Interviewer: What does this patch of protein ask of a binder, chemically?

Designer: It asks for two things at once. Two acidic side chains sit among several arginines and a lysine, so charges need suitable partners. Between them lie a tryptophan, two prolines and a loop of proline, glycine and leucine, which offer greasy surface to cover. The target is a MarR family transcriptional regulator from unclassified Thioalkalivibrio, a family best known for DNA-binding proteins that control genes.

Interviewer: The sequence may be one domain of it, and the binder is a nanobody. Both are numbered here simply by position along the chain.
Target: MRIETPASRPTDPGTSAVAEREITASGKRHQQMLATVDLLRCHPGLTSSELSRTRTAESMGLDRYMIARRLPDAETAGLVERGPSRRDVMTHRTGVTWWPKEVE
Starting design: QVQLVESGGGLVQPRGSLRLSCAASGFIISRAFVSWYRQAPGKEREMVSTIHKSSGGANYSDSVKGRFTISRDNAKNTVYLHMNSLKPEDTAVYYCNAYRGLLNPWGQGTQVTVSS

Backbone model:
Amino acid sequence: MRIETPASRPTDPGTSAVAEREITASGKRHQQMLATVDLLRCHPGLTSSELSRTRTAESMGLDRYMIARRLPDAETAGLVERGPSRRDVMTHRTGVTWWPKEVE
Amino acid sequence: QVQLVESGGGLVQPRGSLRLSCAASGFIISRAFVSWYRQAPGKEREMVSTIHKSSGGANYSDSVKGRFTISRDNAKNTVYLHMNSLKPEDTAVYYCNAYRGLLNPWGQGTQVTVSS
Repeated sequence: MRIETPASRPTDPGTSAVAEREITASGKRHQQMLATVDLLRCHPGLTSSELSRTRTAESMGLDRYMIARRLPDAETAGLVERGPSRRDVMTHRTGVTWWPKEVE
Repeated sequence: QVQLVESGGGLVQPRGSLRLSCAASGFIISRAFVSWYRQAPGKEREMVSTIHKSSGGANYSDSVKGRFTISRDNAKNTVYLHMNSLKPEDTAVYYCNAYRGLLNPWGQGTQVTVSS
């Protein structure tokens, strides 16, 4: 059984610009989420602020705003989870630590 | 009842090694995040290392990264801190803490002293 949806051709003239922009934006958020998960796999057990200060985050083009928004998305997708909170030594704010979820 | 007991502290020479143990009773240690903290005289308690509940993934403070290793033995219901290349600034009381939702016990601590 195939779960594949034979969606309309990308060049269909009836596709609205709004629908196309929503598909593109959703794809960008998904890629950011996957990049954020990869970042977290390199640096487990950090808060979003701590992650944003890593050279890895800089090299991936991920800022604090992107990371903070994508980690809950990754949690919903079952890829990461929250851990104990910790005080950030740079900002003195308390934040949850994030951890990759191991599936294997 | 829930309890954590640290052991393995002591006096050690610089560049020496030491293994701390955190034995849990009353709960399954692999279902909790377990952290080592330390507190030197006149300083705030600081996180040293945390091990993830089921996967065993670990995080380390920058001051100990590459020298300390956290590990878990599920059969003994115990978490360890393997400390290598010890320095006088590692001298502190070391505490373990488990976190599992509302369950958040602490041990009473074990003293580590690195002689100069």

Designer: The structures and binding outcomes discussed here are all computed; none has been measured in a laboratory.

Interviewer: What holds the starting design in place?

Designer: In the model, the binder's Phe33, in CDR1, covers the target's Gly83, Pro84 and Trp99. From CDR2, His52 hydrogen-bonds to Glu81 and Lys53 forms a salt bridge with it, while Asn59 hydrogen-bonds to the backbone of Pro44. Thr50, His52 and Asn59 all touch Trp99, and Ser55 meets Glu102. Framework Met47 lies against Arg86, and Tyr99, in CDR3, against Pro84.

Interviewer: Take that CDR3 tyrosine. What does the Tyr99Glu mutant do?

Designer: It scores above the starting design and becomes the reference. Glu99 still touches the target's Pro84, and elsewhere the binder's Asn59 gains a hydrogen bond to Arg86. A negative charge probably suits this arginine-rich neighborhood, although Glu99 shows no salt bridge.

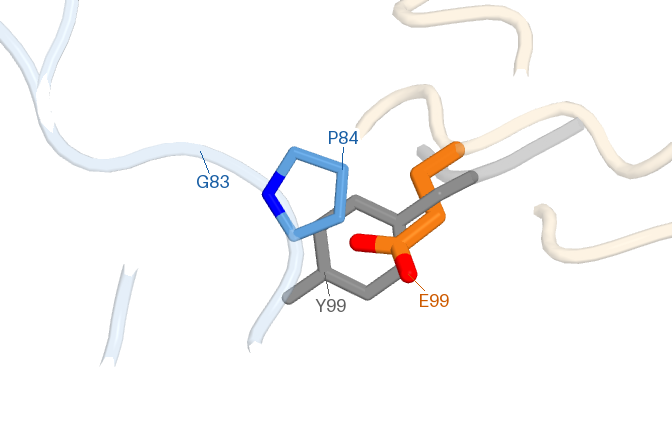
Tyr99Glu beside the target's Gly83 and Pro84, with the old side chain gray, the new one orange and the target blue. Here and below, any dashes link polar atoms that lie close in one sampled model; only those that persist from model to model count as bonds in the text.

Interviewer: And a large aromatic there instead, Glu99Trp?

Designer: It scores level with the reference, which stays as it is. The binder's new Trp99 covers Gly83 as well as Pro84. Against that, Phe33 loses its contact with Glu81, and Asn59 loses both its hydrogen bond to Arg86 and its contact with the target's own Trp99. The wider ring's gain is plausibly offset by those losses.

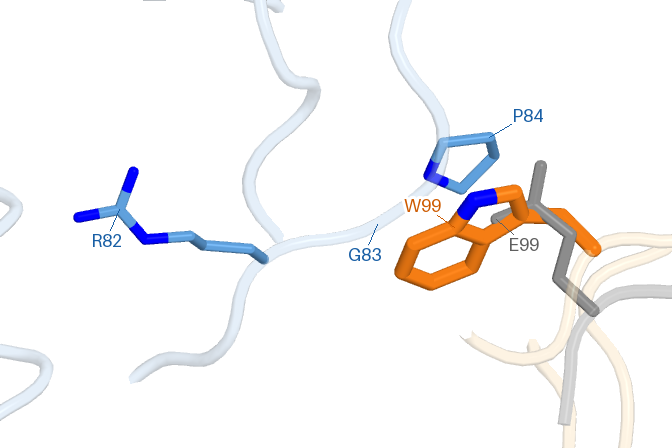
Glu99Trp beside the target's Arg82, Gly83 and Pro84.

Interviewer: In CDR1, one mutant pairs two swaps, Phe33Met and Ser35Leu.

Designer: That pair scores far below the reference, so it is dropped. Phe33 had been covering Glu81, Gly83, Pro84 and Trp99, while Ser35 only grazed Pro84. With both changed, the model no longer gives a trustworthy placement. Either swap could be responsible; the pair alone can't say which.

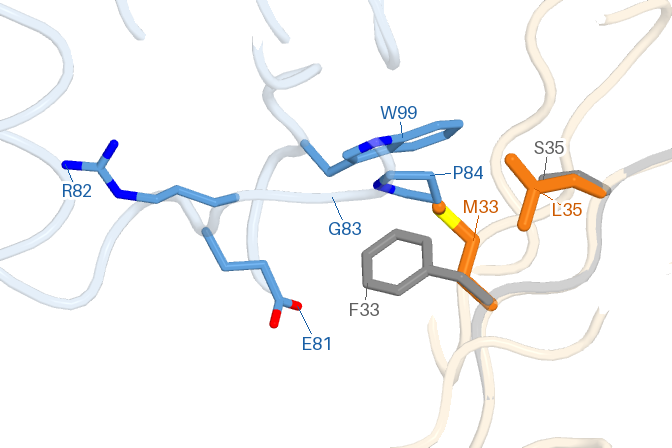
Phe33Met and Ser35Leu laid onto the earlier pose, near the target's Glu81, Arg82, Gly83, Pro84 and Trp99.

Interviewer: CDR2 next: Ser55Gly together with Ala58Leu?

Designer: No real difference; the mutant scores about the same and the reference stands. Gly55 gives up the serine's contact with the target's Glu102. Leu58, though bigger than alanine, still meets Pro44 and Trp99 only lightly. The serine contact may be worth little, but two swaps could also be cancelling out.

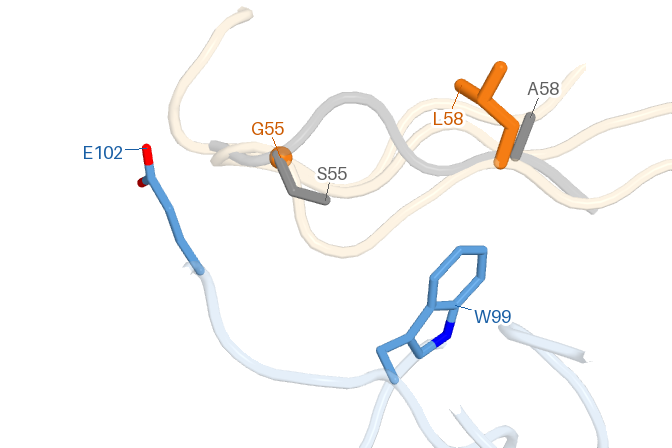
Ser55Gly and Ala58Leu near the target's Trp99 and Glu102.

Interviewer: His52Phe keeps a ring in CDR2 but changes its polarity. How does it fare?

Designer: It scores far below the reference and is not kept. His52 does two jobs, hydrogen-bonding to the target's Glu81 and resting against Trp99. Phenylalanine could in principle cover the tryptophan, but its side chain can't hydrogen-bond to the glutamate, and the predicted pose becomes unreliable. The lost polar partner is the likely reason.

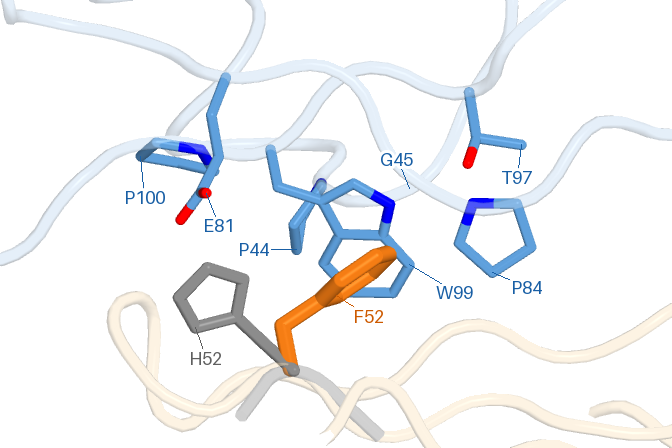
His52Phe laid onto the earlier pose, near the target's Pro44, Gly45, Glu81, Pro84, Thr97, Trp99 and Pro100.

Interviewer: What about adding a single hydroxyl in CDR1, with Phe33Tyr?

Designer: This mutant scores below the reference, though not drastically, and goes no further. Tyr33 keeps the contacts with the target's Gly83, Pro84 and Trp99, and even hydrogen-bonds to Glu81. On paper that looks like a gain, so the contacts don't explain the drop.

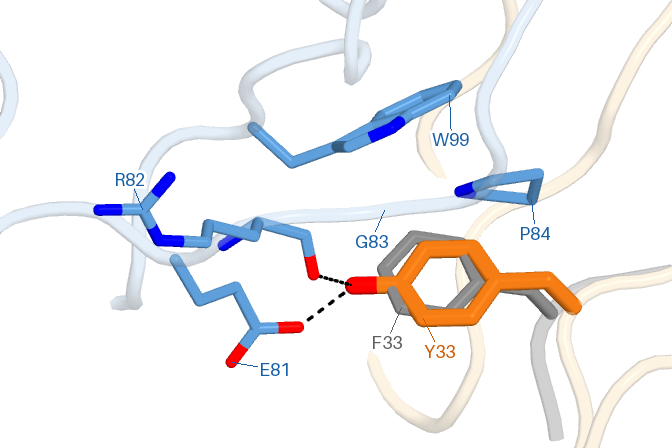
Phe33Tyr near the target's Glu81, Arg82, Gly83, Pro84 and Trp99.

Interviewer: Another CDR2 mutant adds two acids, Ser55Asp and Asn59Glu.

Designer: It lands far below the reference, which remains unchanged. Ser55 had touched the target's Glu102; Asn59 had hydrogen-bonded to Arg86 and to the backbone of Pro44 and Gly45, and lain against Gly45 and Trp99. Neither new side chain is placed dependably. An acid at 55 would probably be repelled by Glu102, but the two effects can't be separated.

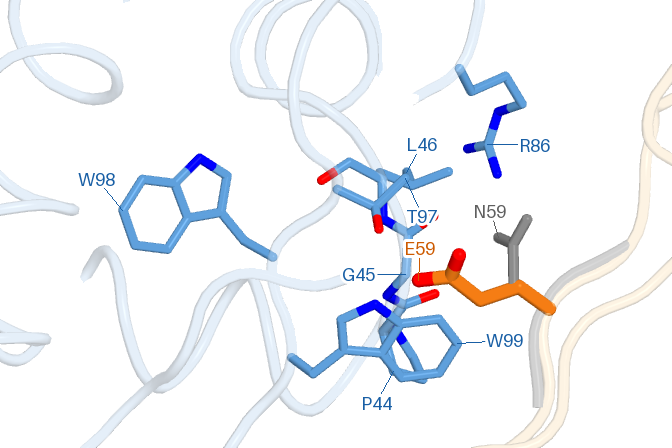
Asn59Glu laid onto the earlier pose, near the target's Pro44, Gly45, Leu46, Arg86, Thr97, Trp98 and Trp99.

Interviewer: Does Ser55Gly on its own tell us more?

Designer: It does: it scores level with the reference, and nothing is carried forward. The contact with the target's Glu102 disappears again, this time with no second swap to mask the effect. That contact therefore seems to contribute little to predicted binding.

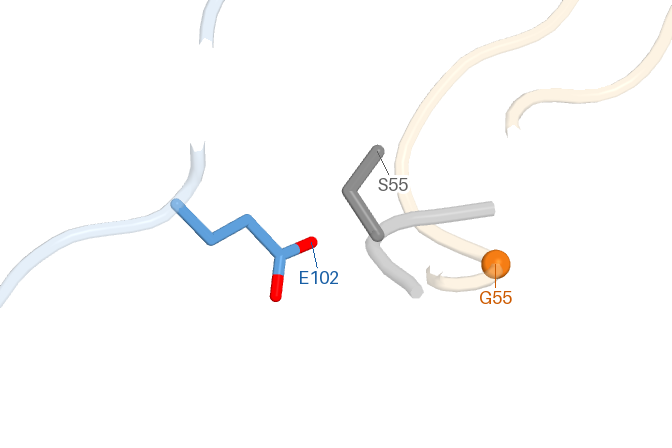
Ser55Gly near the target's Glu102.

Interviewer: Back in CDR1, Ser35Tyr puts a large ring where a small side chain sits.

Designer: The result is far below the reference, and the swap is discarded. Ser35 merely brushes the target's Pro84, so little direct contact was at stake. Yet with tyrosine the model loses a dependable pose. Size is the likeliest problem: this position may have no room for a bulky ring.

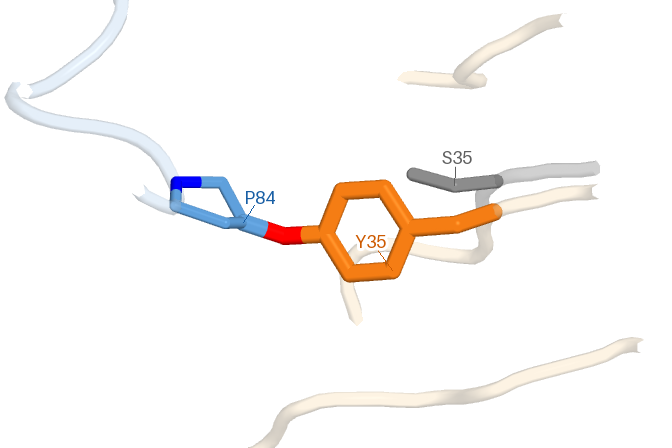
Ser35Tyr near the target's Pro84.

Interviewer: And Phe33Ala, which strips the neighboring CDR1 ring away?

Designer: It scores far below the reference, so Phe33 stays. The phenylalanine spans the target's Glu81, Gly83, Pro84 and Trp99; alanine is too small to cover that surface, and its pose can't be relied on. Lost hydrophobic area is a reasonable explanation.

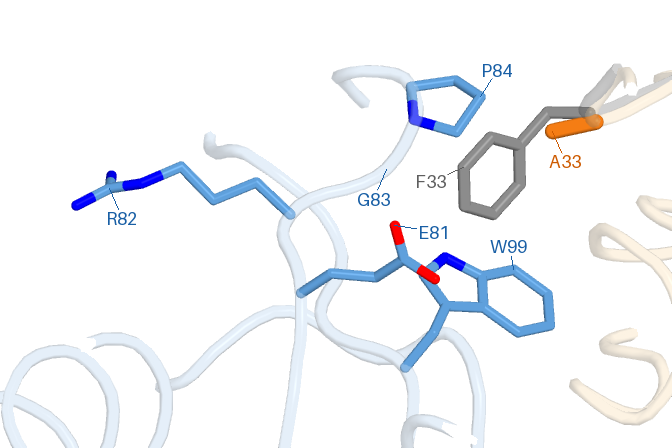
Phe33Ala laid onto the earlier pose, near the target's Glu81, Arg82, Gly83, Pro84 and Trp99.

Interviewer: Thr50Tyr, at the start of CDR2, goes the other way and adds bulk beside a tryptophan.

Designer: Far below the reference, and not adopted. Thr50 touches the target's Pro84 and Trp99 with a compact side chain. Tyrosine offers more aromatic surface, but the model finds no reliable way to seat it. It is probably too large for the space.

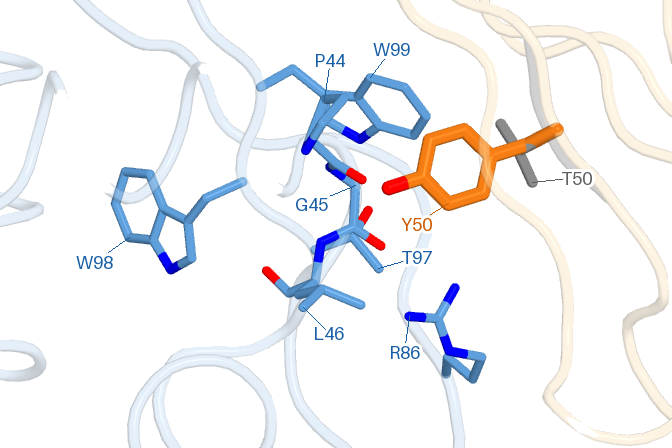
Thr50Tyr laid onto the earlier pose, near the target's Pro44, Gly45, Leu46, Arg86, Thr97, Trp98 and Trp99.

Interviewer: In CDR3, Glu99Arg reverses the charge.

Designer: It scores below the reference, which keeps its glutamate. The contact with the target's Pro84 thins to a light touch. A positive charge near several target arginines is likely to be unwelcome, which agrees with glutamate scoring above the original tyrosine.

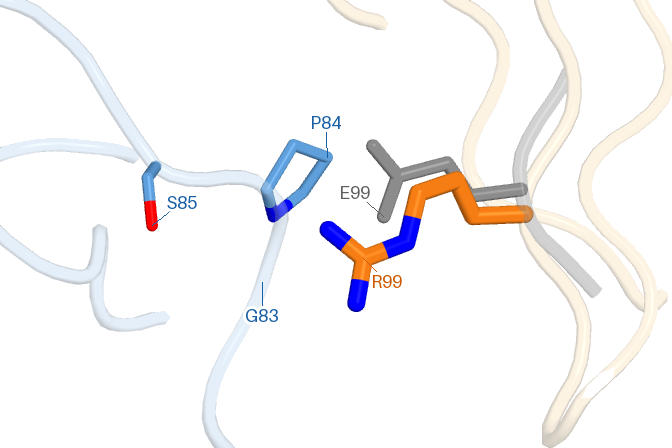
Glu99Arg near the target's Gly83, Pro84 and Ser85.

Interviewer: One mutant combines Gly57Thr in CDR2 with Asn104Asp in CDR3.

Designer: This one scores above the reference and replaces it. Thr57 now rests against the target's Pro44, where Gly57 had only a faint contact with Trp99. Residue 104 has no steady target contact before or after, and Met47 picks up Pro84. Threonine's extra surface may help, but the pair was never split, so neither swap earns the credit.

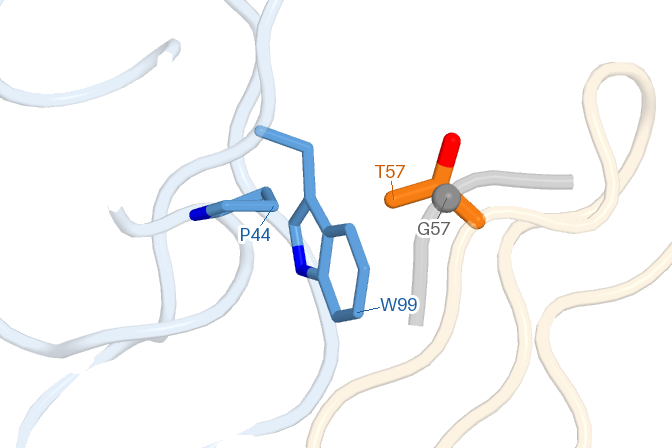
Gly57Thr near the target's Pro44 and Trp99.

Interviewer: His52Phe returns in this new background, now with Ser54Gly.

Designer: It again scores far below the reference, and both swaps are dropped. His52 was still hydrogen-bonding to the target's Glu81 and touching Trp99, while Ser54 only skimmed Glu102. Losing the histidine's polar contact probably matters here too, as in the earlier single swap, but the share due to Gly54 is unknown.

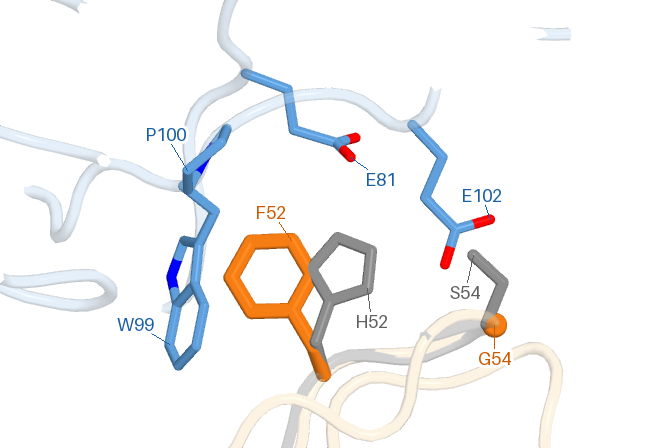
His52Phe and Ser54Gly laid onto the earlier pose, near the target's Glu81, Trp99, Pro100 and Glu102.

Interviewer: Asn59Phe, in CDR2, trades a hydrogen-bonding side chain for a greasy ring. What happens?

Designer: It scores above the reference and becomes the new one. The cost is visible: hydrogen bonds to the target's Arg86 and to the backbone of Pro44 and Gly45 all go, and Met47 loses Pro84. In return, Phe59 lies against Gly45, Leu46, Arg86 and Trp99. The broader aromatic contact seems to outweigh the lost polar ones.

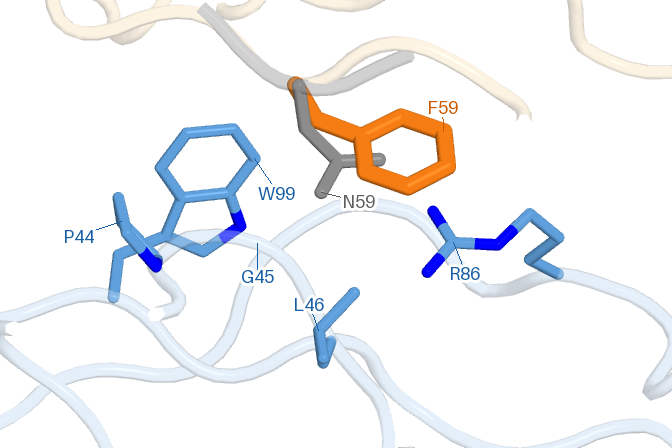
Asn59Phe near the target's Pro44, Gly45, Leu46, Arg86 and Trp99.

Interviewer: Then a CDR2 mutant with Ser54Phe and Phe59Arg?

Designer: Far below the reference, which holds. Ser54 had been hydrogen-bonding to the target's Glu102, and Phe59 covering Gly45, Leu46, Arg86 and Trp99. Neither replacement is placed with any certainty. Arg59 would bring like charge toward Arg86, a plausible penalty, but the blame can't be divided between the swaps.

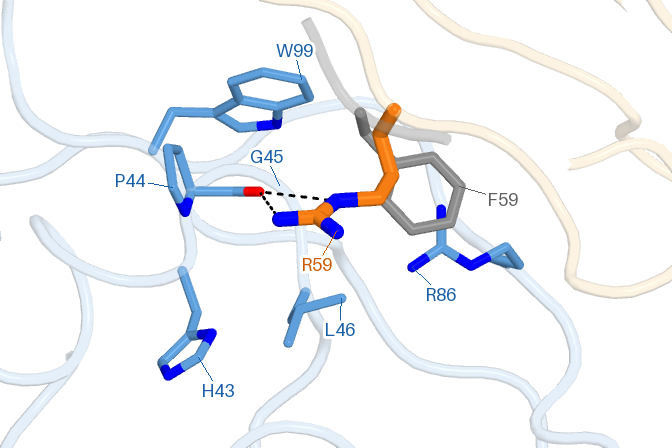
Phe59Arg near the target's His43, Pro44, Gly45, Leu46, Arg86 and Trp99.

Interviewer: Phe33Leu keeps CDR1 greasy but gives up the ring.

Designer: Even so, it scores far below the reference and is rejected. Phe33 was covering the target's Gly83, Pro84 and Trp99, and the leucine version has no dependable pose. Since leucine is hydrophobic too, the aromatic ring itself is probably what this spot needs.

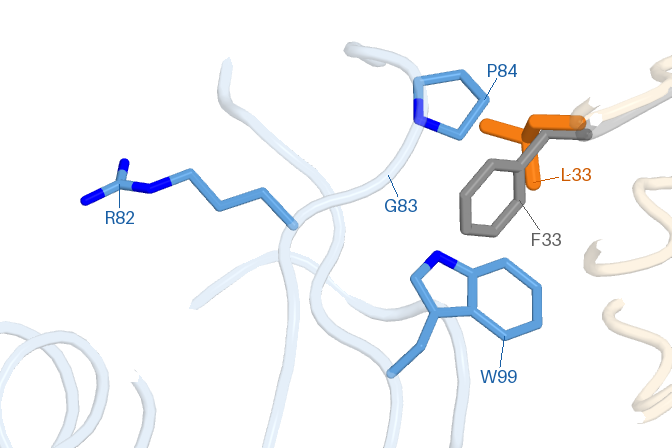
Phe33Leu laid onto the earlier pose, near the target's Arg82, Gly83, Pro84 and Trp99.

Interviewer: His52Phe and Glu99Arg together, one in CDR2 and one in CDR3?

Designer: The double mutant scores far below the reference, so neither is kept. His52 had its hydrogen bond to the target's Glu81 and its contact with Trp99; Glu99 had Pro84. Both placements become unreliable. Each swap had already scored below an earlier reference alone, so the fall is consistent with losing a polar partner and adding an ill-suited charge.

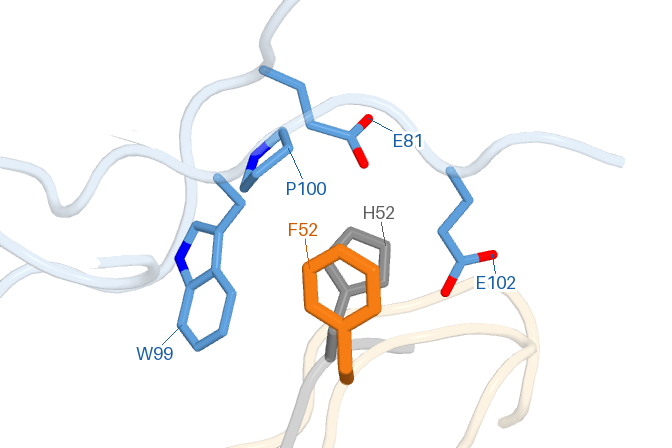
His52Phe near the target's Glu81, Trp99, Pro100 and Glu102.

Interviewer: And Lys53Arg with Gly56Asn, both in CDR2?

Designer: That mutant scores above the reference and takes its place. Arg53 keeps the salt bridge to the target's Glu81 that Lys53 had made, and position 56 has no steady contact either way. The listed contacts don't explain the gain, and the two swaps aren't separated.

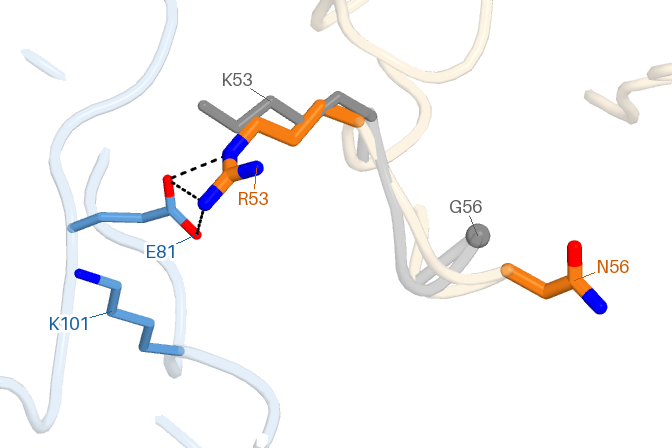
Lys53Arg and Gly56Asn near the target's Glu81 and Lys101.

Interviewer: So where does the design end up?

Designer: This last reference is the best overall, scoring far above the starting design, with a predicted interface of moderate confidence. It carries Tyr99Glu, Gly57Thr, Asn104Asp, Asn59Phe, Lys53Arg and Gly56Asn.
Final design: QVQLVESGGGLVQPRGSLRLSCAASGFIISRAFVSWYRQAPGKEREMVSTIHRSSNTAFYSDSVKGRFTISRDNAKNTVYLHMNSLKPEDTAVYYCNAERGLLDPWGQGTQVTVSS

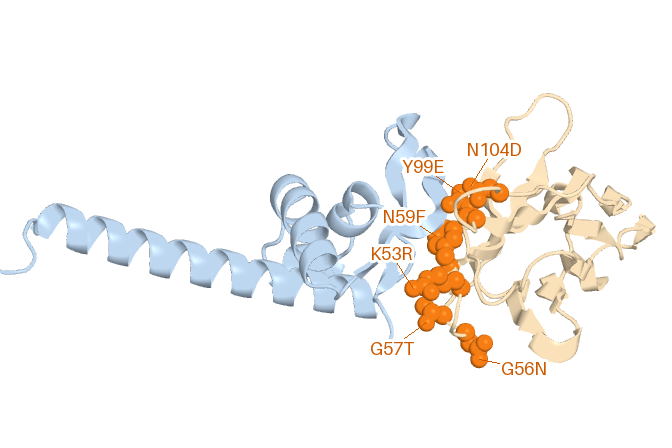
The whole final complex, with the target pale blue, the binder pale orange and the side chains that differ from the start as orange spheres.

Interviewer: What, then, does this target want from a binder?

Designer: The predictions favor an aromatic, hydrophobic core with charges matched around it. At position 33 they favor phenylalanine over the target's Gly83, Pro84 and Trp99: alanine and leucine score far below it, and tyrosine below. Position 59 favors phenylalanine over asparagine, reaching Gly45, Leu46, Arg86 and Trp99; charged side chains there fared badly, but only in paired mutants.

Interviewer: And the polar positions?

Designer: Histidine is favored at 52, where it serves both Glu81 and Trp99; every mutant with phenylalanine there falls far below. A basic residue at 53 pairs with Glu81, though any advantage of arginine over lysine is unproven. At 99, near Pro84, glutamate or tryptophan is favored over arginine. Framework Glu44, in a salt bridge with the target's Arg87, and Met47, against Arg86, also contribute contacts, but neither was varied.

Interviewer: What should be avoided?

Designer: Bulk at 35 and 50, where tyrosine scores far below the small serine and threonine. Position 55 tolerates glycine, so its contact seems to matter little; an acid there, facing Glu102, looks risky but was tried only alongside another swap. Threonine at 57 is promising but equally unproven, since it too came with a partner. Above all, the predictions favor keeping the aromatic cover over Trp99 and Pro84 together with the polar link to Glu81, because swaps that give up either one tend to be costly.